# Mutating an antibody Fv against a rhodanese domain-containing protein

The target is a rhodanese domain-containing protein from Hyphomicrobiales.

Target sequence: MNRRAFLLLAATCSLPRHAEAQTPLPSLSVRETHEAVKAGKLVLVDIRTSEEWADTGVPEGAIKLDMTGSAFEVRLAALKLDHPGKPIALICRTGNRTSTLQKKLAGRGWTNLIDVRGGLLGNPKDKGWLAEGLPVTTYP

Starting Fv, numbered sequentially along each chain: VH: EVQLVQSGAEVKKPGASVKVSCKASGFTILDFLMHWVRQRPGQGLEWIGWIDAELSQTMFDPKFQGKARITVDASISTAYLELSRLRSDDTAVYYCSRFLGRYWGQGTLVTVSS VL: AVVMTQTPLSLPVTLGQPASISCKSSQSLSSGNGNATLNWFQQRPGQSPKRLIYLASNRTSGVPDRFSGSGSGTDFTLKISRVEAEDLGVYYCWQYDYSSSTFGQGTKLEIK

Folding the sequences together gives this model.
Amino acid sequence: MNRRAFLLLAATCSLPRHAEAQTPLPSLSVRETHEAVKAGKLVLVDIRTSEEWADTGVPEGAIKLDMTGSAFEVRLAALKLDHPGKPIALICRTGNRTSTLQKKLAGRGWTNLIDVRGGLLGNPKDKGWLAEGLPVTTYP
Amino acid sequence: EVQLVQSGAEVKKPGASVKVSCKASGFTILDFLMHWVRQRPGQGLEWIGWIDAELSQTMFDPKFQGKARITVDASISTAYLELSRLRSDDTAVYYCSRFLGRYWGQGTLVTVSS
Amino acid sequence: AVVMTQTPLSLPVTLGQPASISCKSSQSLSSGNGNATLNWFQQRPGQSPKRLIYLASNRTSGVPDRFSGSGSGTDFTLKISRVEAEDLGVYYCWQYDYSSSTFGQGTKLEIK
Repeated sequence: MNRRAFLLLAATCSLPRHAEAQTPLPSLSVRETHEAVKAGKLVLVDIRTSEEWADTGVPEGAIKLDMTGSAFEVRLAALKLDHPGKPIALICRTGNRTSTLQKKLAGRGWTNLIDVRGGLLGNPKDKGWLAEGLPVTTYP
Repeated sequence: EVQLVQSGAEVKKPGASVKVSCKASGFTILDFLMHWVRQRPGQGLEWIGWIDAELSQTMFDPKFQGKARITVDASISTAYLELSRLRSDDTAVYYCSRFLGRYWGQGTLVTVSS
Repeated sequence: AVVMTQTPLSLPVTLGQPASISCKSSQSLSSGNGNATLNWFQQRPGQSPKRLIYLASNRTSGVPDRFSGSGSGTDFTLKISRVEAEDLGVYYCWQYDYSSSTFGQGTKLEIK
């Protein structure tokens, strides 16, 4: 009996989504995201607050949807239905909120969500939208 | 209305430490990087460092590495700058700001004299 | 580390006339996509700094349209189309990324 393979086999019978959560969830760099938005290949959603949008602008082509709003998940689900087959890429300040959100929703059976690494401002590992010089739309 | 309100002026002797506070209102402090800037008498602005409280990450200009500490107490929406081993050339006004500089505190004069 | 060099350091002006302030970085602040992580600040005597321009060319809300920013790569400019008395003070450029940031030395705008 091996420690992890045995647990996964038992959990797969009981918790099949847990086994899927061990597969790396998809992510894109900010530059890859910008190119995919320009090509019409994904829907980009900025999940930050309105104060954050006012501070930096919003990535060009992004839909603004504040994740702190009570209707957030309903509105995100509506976007998925309005764009069948298209991935939804989620962008925040540094990538932390969107990676956490992606994992949470994947664990609840959501699919085709992409984490945008680095967000607007970047983090120690990934450059952000602003540092890559990518276009923004001013807010409001 | 966004406001950053700093603690009052401090007078310190060389070798002492100082802790300046910056209370934020009108926004969630964890959603933004907070940074500190120094201005010595008659001189320009000098960036000290920033804190990302969400990621528990700080960065400093090399001249402040090991001299400055930046912390956030999110429960009272307050950022702090602590400077150690003060010298007379640390006499300056110290500003807090929301990182991209849209909002600034009023400044805190720290005077270091023997 | 990125060095930011402002010229001139002192800029005497006549009220009602244009003014132009240069800021040069030791490294490119754009990857060729147009936006740059460079902001401009104004500091009036005895006051805290105020942000005028972000991302090289975007005016902060409430900043008069006589202020404009431009430039890319290593060369950036702040222009005031018609200097007013309340514009007197010191102007700073500032570059940033997640790892570090640097102010220019400042340009003092003063009456001739």

All structures and binding effects described here are computed, not measured.

## 1. Heavy L33R

Heavy Leu33, in CDR-H1, rests against target Leu121. Compared with the starting Fv, the first reference, the L33R design is predicted to bind tighter, and it becomes the reference.

Heavy Arg33 keeps that contact, probably through its aliphatic stem, but brings a positive charge near target Arg93. Heavy Glu54 gains a hydrogen bond to target Thr94 and heavy Arg102 a salt bridge to target Glu51, while heavy Leu30 loses its backbone hydrogen bond to target Arg93. The benefit may therefore be indirect.

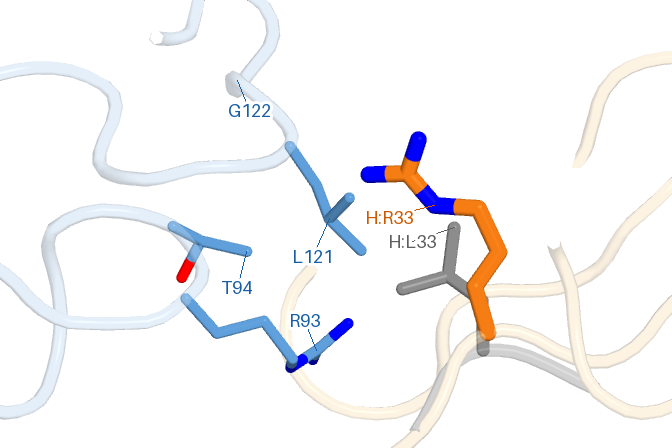
Heavy L33R, with the old side chain in gray, the new one in orange, and target Arg93, Thr94, Leu121 and Gly122 in blue. The close-ups each come from a single predicted structure, whose polar contacts are dashed; only those that persist from model to model count as bonds in the text.

## 2. Light T37L

Light Thr37, in CDR-L1, only grazes target Leu130 and Ala131. Against the reference, T37L is predicted to make a poorer binder, and it is dropped.

Light Leu37 settles against target Leu130, but light Leu55 loses target Val136 and light Tyr98 loses target Pro124. The larger hydrophobic side chain may gain its contact at the expense of packing elsewhere.

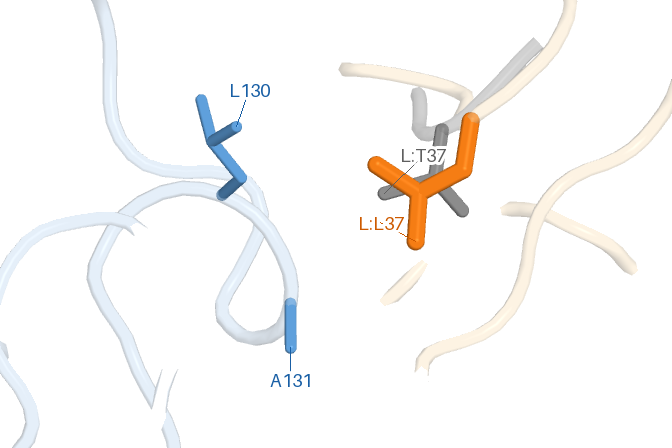
Light T37L beside target Leu130 and Ala131.

## 3. Heavy L55Y

Heavy Leu55, in CDR-H2, lies against target loop residues Thr94 and Asn123. One would expect the L55Y design to bind far more weakly than the reference, so leucine stays.

The tyrosine touches the same residues, but heavy Arg102 loses its salt bridges to target Glu51 and Asp55, and light Asn35 its packing against target Gly133. Accommodating the ring plausibly shifts the wider interface.

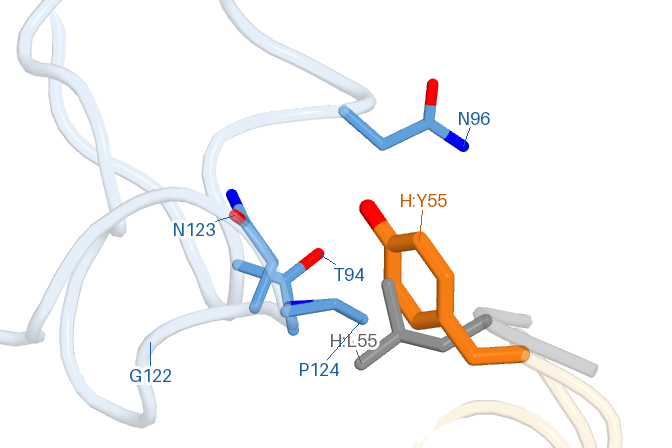
Heavy L55Y with target Thr94, Asn96, Asn123 and Pro124.

## 4. Heavy F32N/light S31Y

Heavy Phe32 leans on target Glu51 and Glu52, while light Ser31 hydrogen-bonds to target Arg31 and the backbone of target Glu132. For the F32N/S31Y design, predicted affinity declines sharply, and neither mutation is kept.

The Fv cannot be placed reliably on the target, so its new contacts are unknown. Removing the heavy-chain ring or crowding the small serine's site could each be responsible.

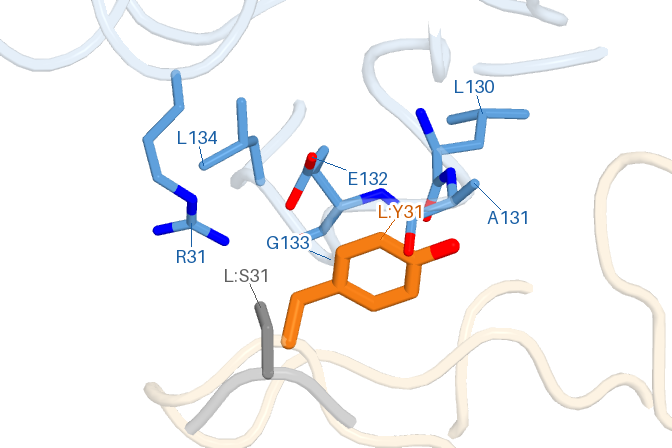
Light S31Y, laid onto the earlier design's pose, with target Arg31 and Leu130 through Leu134.

## 5. Heavy F99G/light T37Q

Heavy Phe99, in CDR-H3, just brushes target Asp55, as light Thr37 does target Leu130 and Ala131. Consider F99G/T37Q: relative to the reference, computed affinity is raised. Both mutations are carried forward.

Light Gln37 now packs against target Leu130, while heavy Gly99 remains marginal. Heavy Leu30 regains its backbone hydrogen bond to target Arg93, although heavy Arg98 and Arg102 lose salt bridges to target Asp55 and Glu51, respectively. Glutamine may fit more flexibly than leucine did, or removing the ring may let CDR-H3 settle; neither mutation can be credited alone.

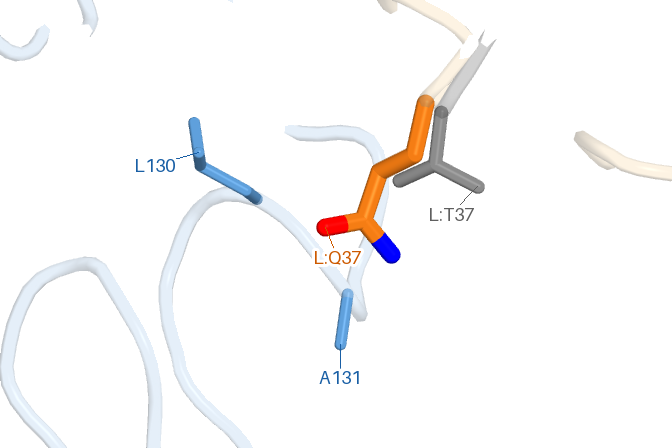
Light T37Q beside target Leu130 and Ala131.

## 6. Heavy D31N

Heavy Asp31 touches the like-charged target Glu52, forms a salt bridge with target Arg97, and hydrogen-bonds through its backbone to target Arg93. When introduced into the reference, D31N has essentially no predicted effect on binding and is not adopted.

Asparagine keeps the packing and the backbone bond. Losing the charge removes both an attraction and a repulsion, which may cancel.

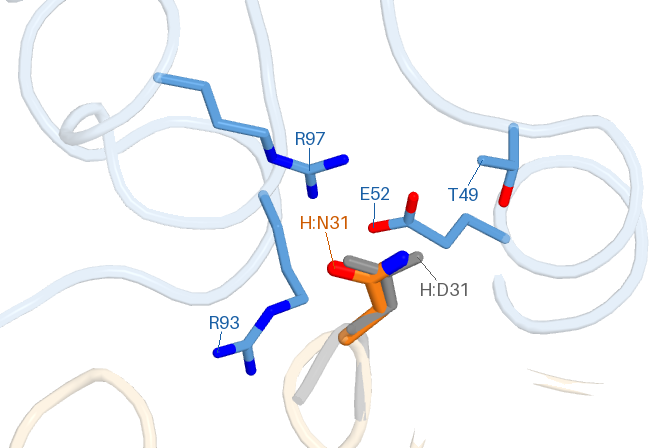
Heavy D31N among target Thr49, Glu52, Arg93 and Arg97.

## 7. Heavy Y103F

Heavy Tyr103, in CDR-H3, makes only glancing contact with target Glu51. The Y103F design and the reference are predicted to bind about the same, so the reference stands.

Phenylalanine is equally peripheral, and heavy Arg102 picks up a contact with target Ala54. The hydroxyl appears to contribute little.

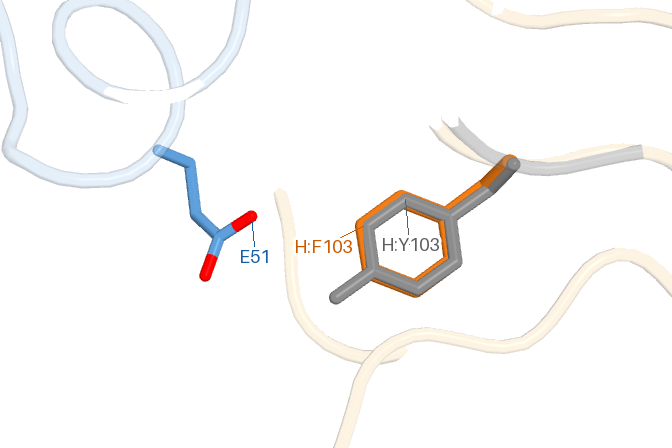
Heavy Y103F near target Glu51.

## 8. Heavy D52W/light L55V

Heavy Asp52, in CDR-H2, forms a salt bridge with target Arg93, and light Leu55, in CDR-L2, sits on target Leu130 and Val136. Against the reference, D52W/L55V is predicted to leave a much poorer binder, and both mutations are discarded.

No dependable model of the complex emerges. Tryptophan replaces a complementary charge with bulk, and valine has less reach toward the hydrophobic patch. Either or both could explain the loss.

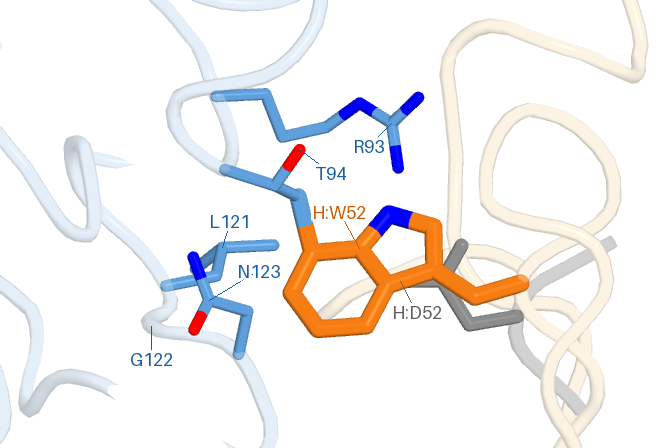
Heavy D52W with target Arg93, Thr94 and Leu121 through Asn123.

## 9. Heavy F32D

Heavy Phe32 lies along an acidic target helix, touching its Glu51, Glu52 and Asp55. For the F32D design, modelled affinity improves, making it the new reference.

Heavy Asp32 forms a salt bridge with target Arg93, despite sitting near the like-charged target Asp55. Its neighbors adjust too: heavy Thr28 and Ile29 meet target Thr49, heavy Asp31 leaves target Glu52, and heavy Leu30 gives up its bond to target Arg93. The new ion pair and loop contacts probably outweigh the lost aromatic packing.

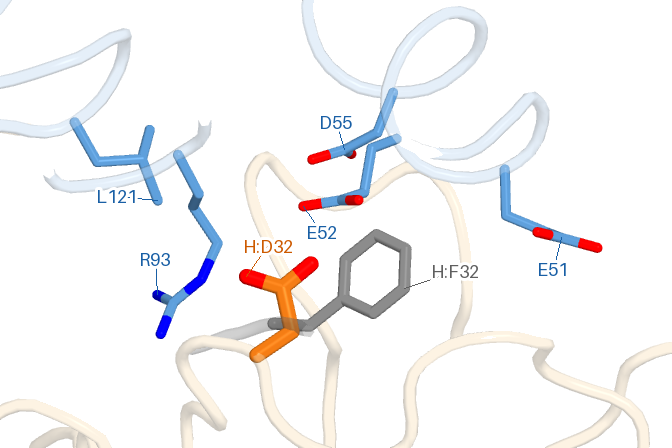
Heavy F32D with target Glu51, Glu52, Asp55 and Arg93.

## 10. Light Y98F

Light Tyr98, in CDR-L3, covers target Gly122, Asn123 and Pro124. One would expect the Y98F design to bind about as tightly as the reference, which keeps its tyrosine.

Phenylalanine covers the same stretch of loop, suggesting that the ring matters more than the hydroxyl.

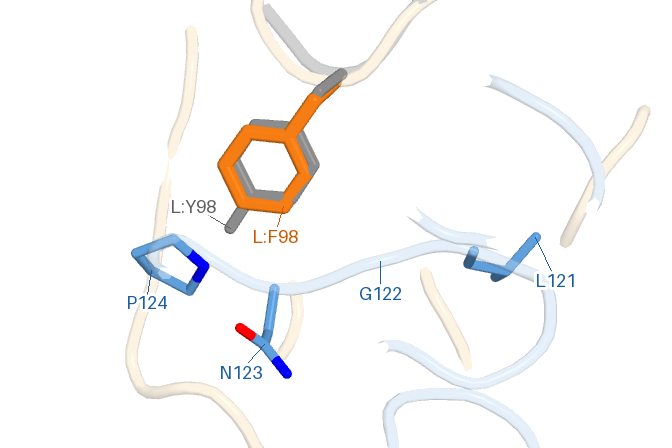
Light Y98F against target Leu121 through Pro124.

## 11. Heavy D32F/light N58F

Heavy Asp32 pairs with target Arg93 near target Asp55, and light Asn58, in CDR-L2, touches target Thr138. With D32F/N58F, computed affinity is lowered relative to the reference, and neither mutation is retained.

Heavy Phe32 returns to the acidic helix, and the salt bridge and the neighboring contacts with target Thr49 disappear. Light Phe58 reaches target Val136 as well as Thr138. Given design 9, the reversion is the likely cause; the effect of N58F alone is unknown.

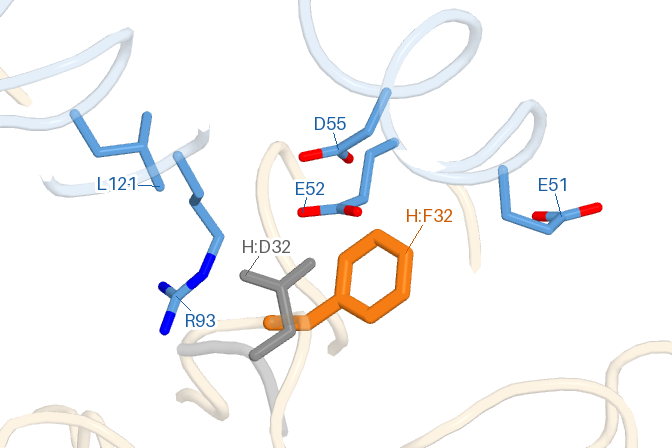
Heavy D32F with target Glu51, Glu52, Asp55 and Arg93.

## 12. Light N35W

Light Asn35, in CDR-L1, shares a backbone-to-backbone hydrogen bond with target Gly133. Introducing N35W severely impairs predicted binding, so the reference is unchanged.

Tryptophan spreads over target Leu134, Pro135 and Val136, but the hydrogen bond is gone. The large ring may hold the backbones apart, a cost that added hydrophobic contact does not seem to repay.

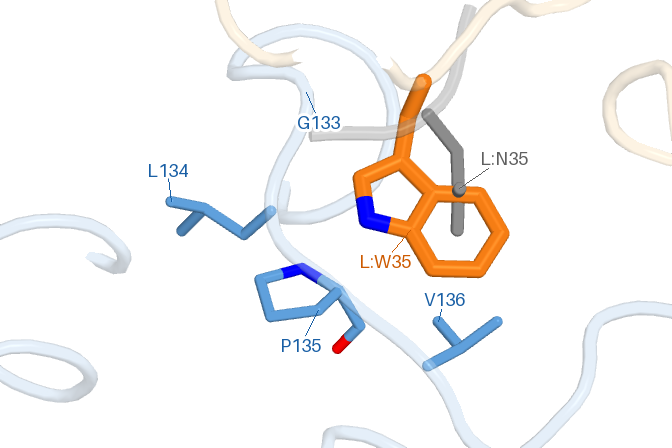
Light N35W beside target Gly133 through Val136.

## 13. Light N33S

Light Asn33, also in CDR-L1, skims target Arg31, Gly133 and Leu134. Set beside the reference, the N33S design is predicted to bind much the same, and it is not carried forward.

Serine makes no lasting contact with the target, so the asparagine's faint contacts probably count for little.

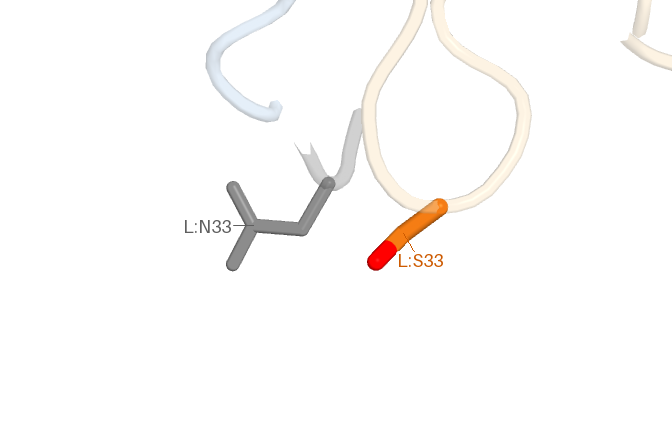
Light N33S, with the old binder laid onto the new pose and no target residue close enough to draw.

## 14. Heavy G99D/light Y54T

Heavy Gly99 hardly reaches target Asp55, while light Tyr54, a framework residue, presses on target Thr56 and Gly57. Against the reference, G99D/Y54T is predicted to give a far poorer binder, and both mutations are dropped.

The binding geometry is too uncertain to assign contacts. Aspartate might repel target Asp55, and threonine might lose the ring's packing, but these effects cannot be separated.

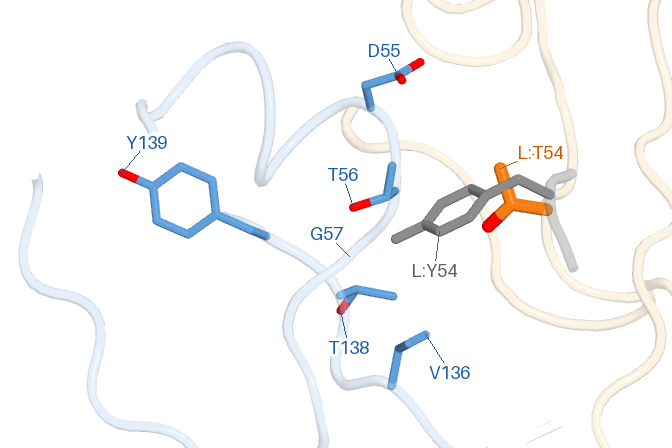
Light Y54T, laid onto the earlier design's pose, with target Asp55, Thr56, Gly57 and Val136.

## What the target favors

The best is design 9, which carries heavy F32D/L33R/F99G and light T37Q. It is predicted to bind far better than the starting Fv, with a confidently modelled interface.

Final sequence: VH: EVQLVQSGAEVKKPGASVKVSCKASGFTILDDRMHWVRQRPGQGLEWIGWIDAELSQTMFDPKFQGKARITVDASISTAYLELSRLRSDDTAVYYCSRGLGRYWGQGTLVTVSS VL: AVVMTQTPLSLPVTLGQPASISCKSSQSLSSGNGNAQLNWFQQRPGQSPKRLIYLASNRTSGVPDRFSGSGSGTDFTLKISRVEAEDLGVYYCWQYDYSSSTFGQGTKLEIK

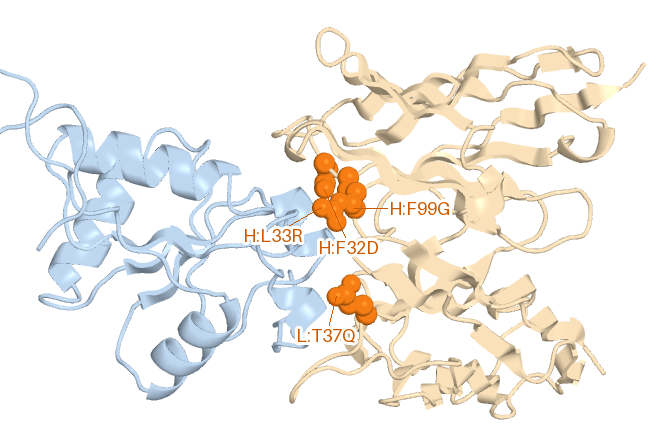
The final complex, with the target in pale blue, the binder in pale orange and side chains that differ from the start as orange spheres.

On the heavy chain, the predictions favor acidic side chains around target Arg93, supplied by Asp32, Asp52 and Glu54. Heavy position 33 nevertheless does better with arginine than leucine against target Leu121, and heavy position 55 with leucine than tyrosine against target Thr94 and Asn123.

On the light chain, the favored design places Gln37 and Leu55 on the patch around target Leu130, Tyr54 on target Thr56 and Gly57, and an aromatic ring at position 98 on target Gly122 through Pro124. The small polar light Ser31 and Asn35 hydrogen-bond to the target backbone. Light Gln37 and heavy Gly99 are supported only as a pair.

The predictions argue against tyrosine at heavy 55, tryptophan at light 35 and leucine at light 37, where added bulk accompanies lost contacts. They also disfavor heavy F32N/light S31Y, heavy D52W/light L55V and heavy G99D/light Y54T, without singling out either partner. Conservative mutations at heavy 31 and 103 and light 33 and 98 are expected to change little.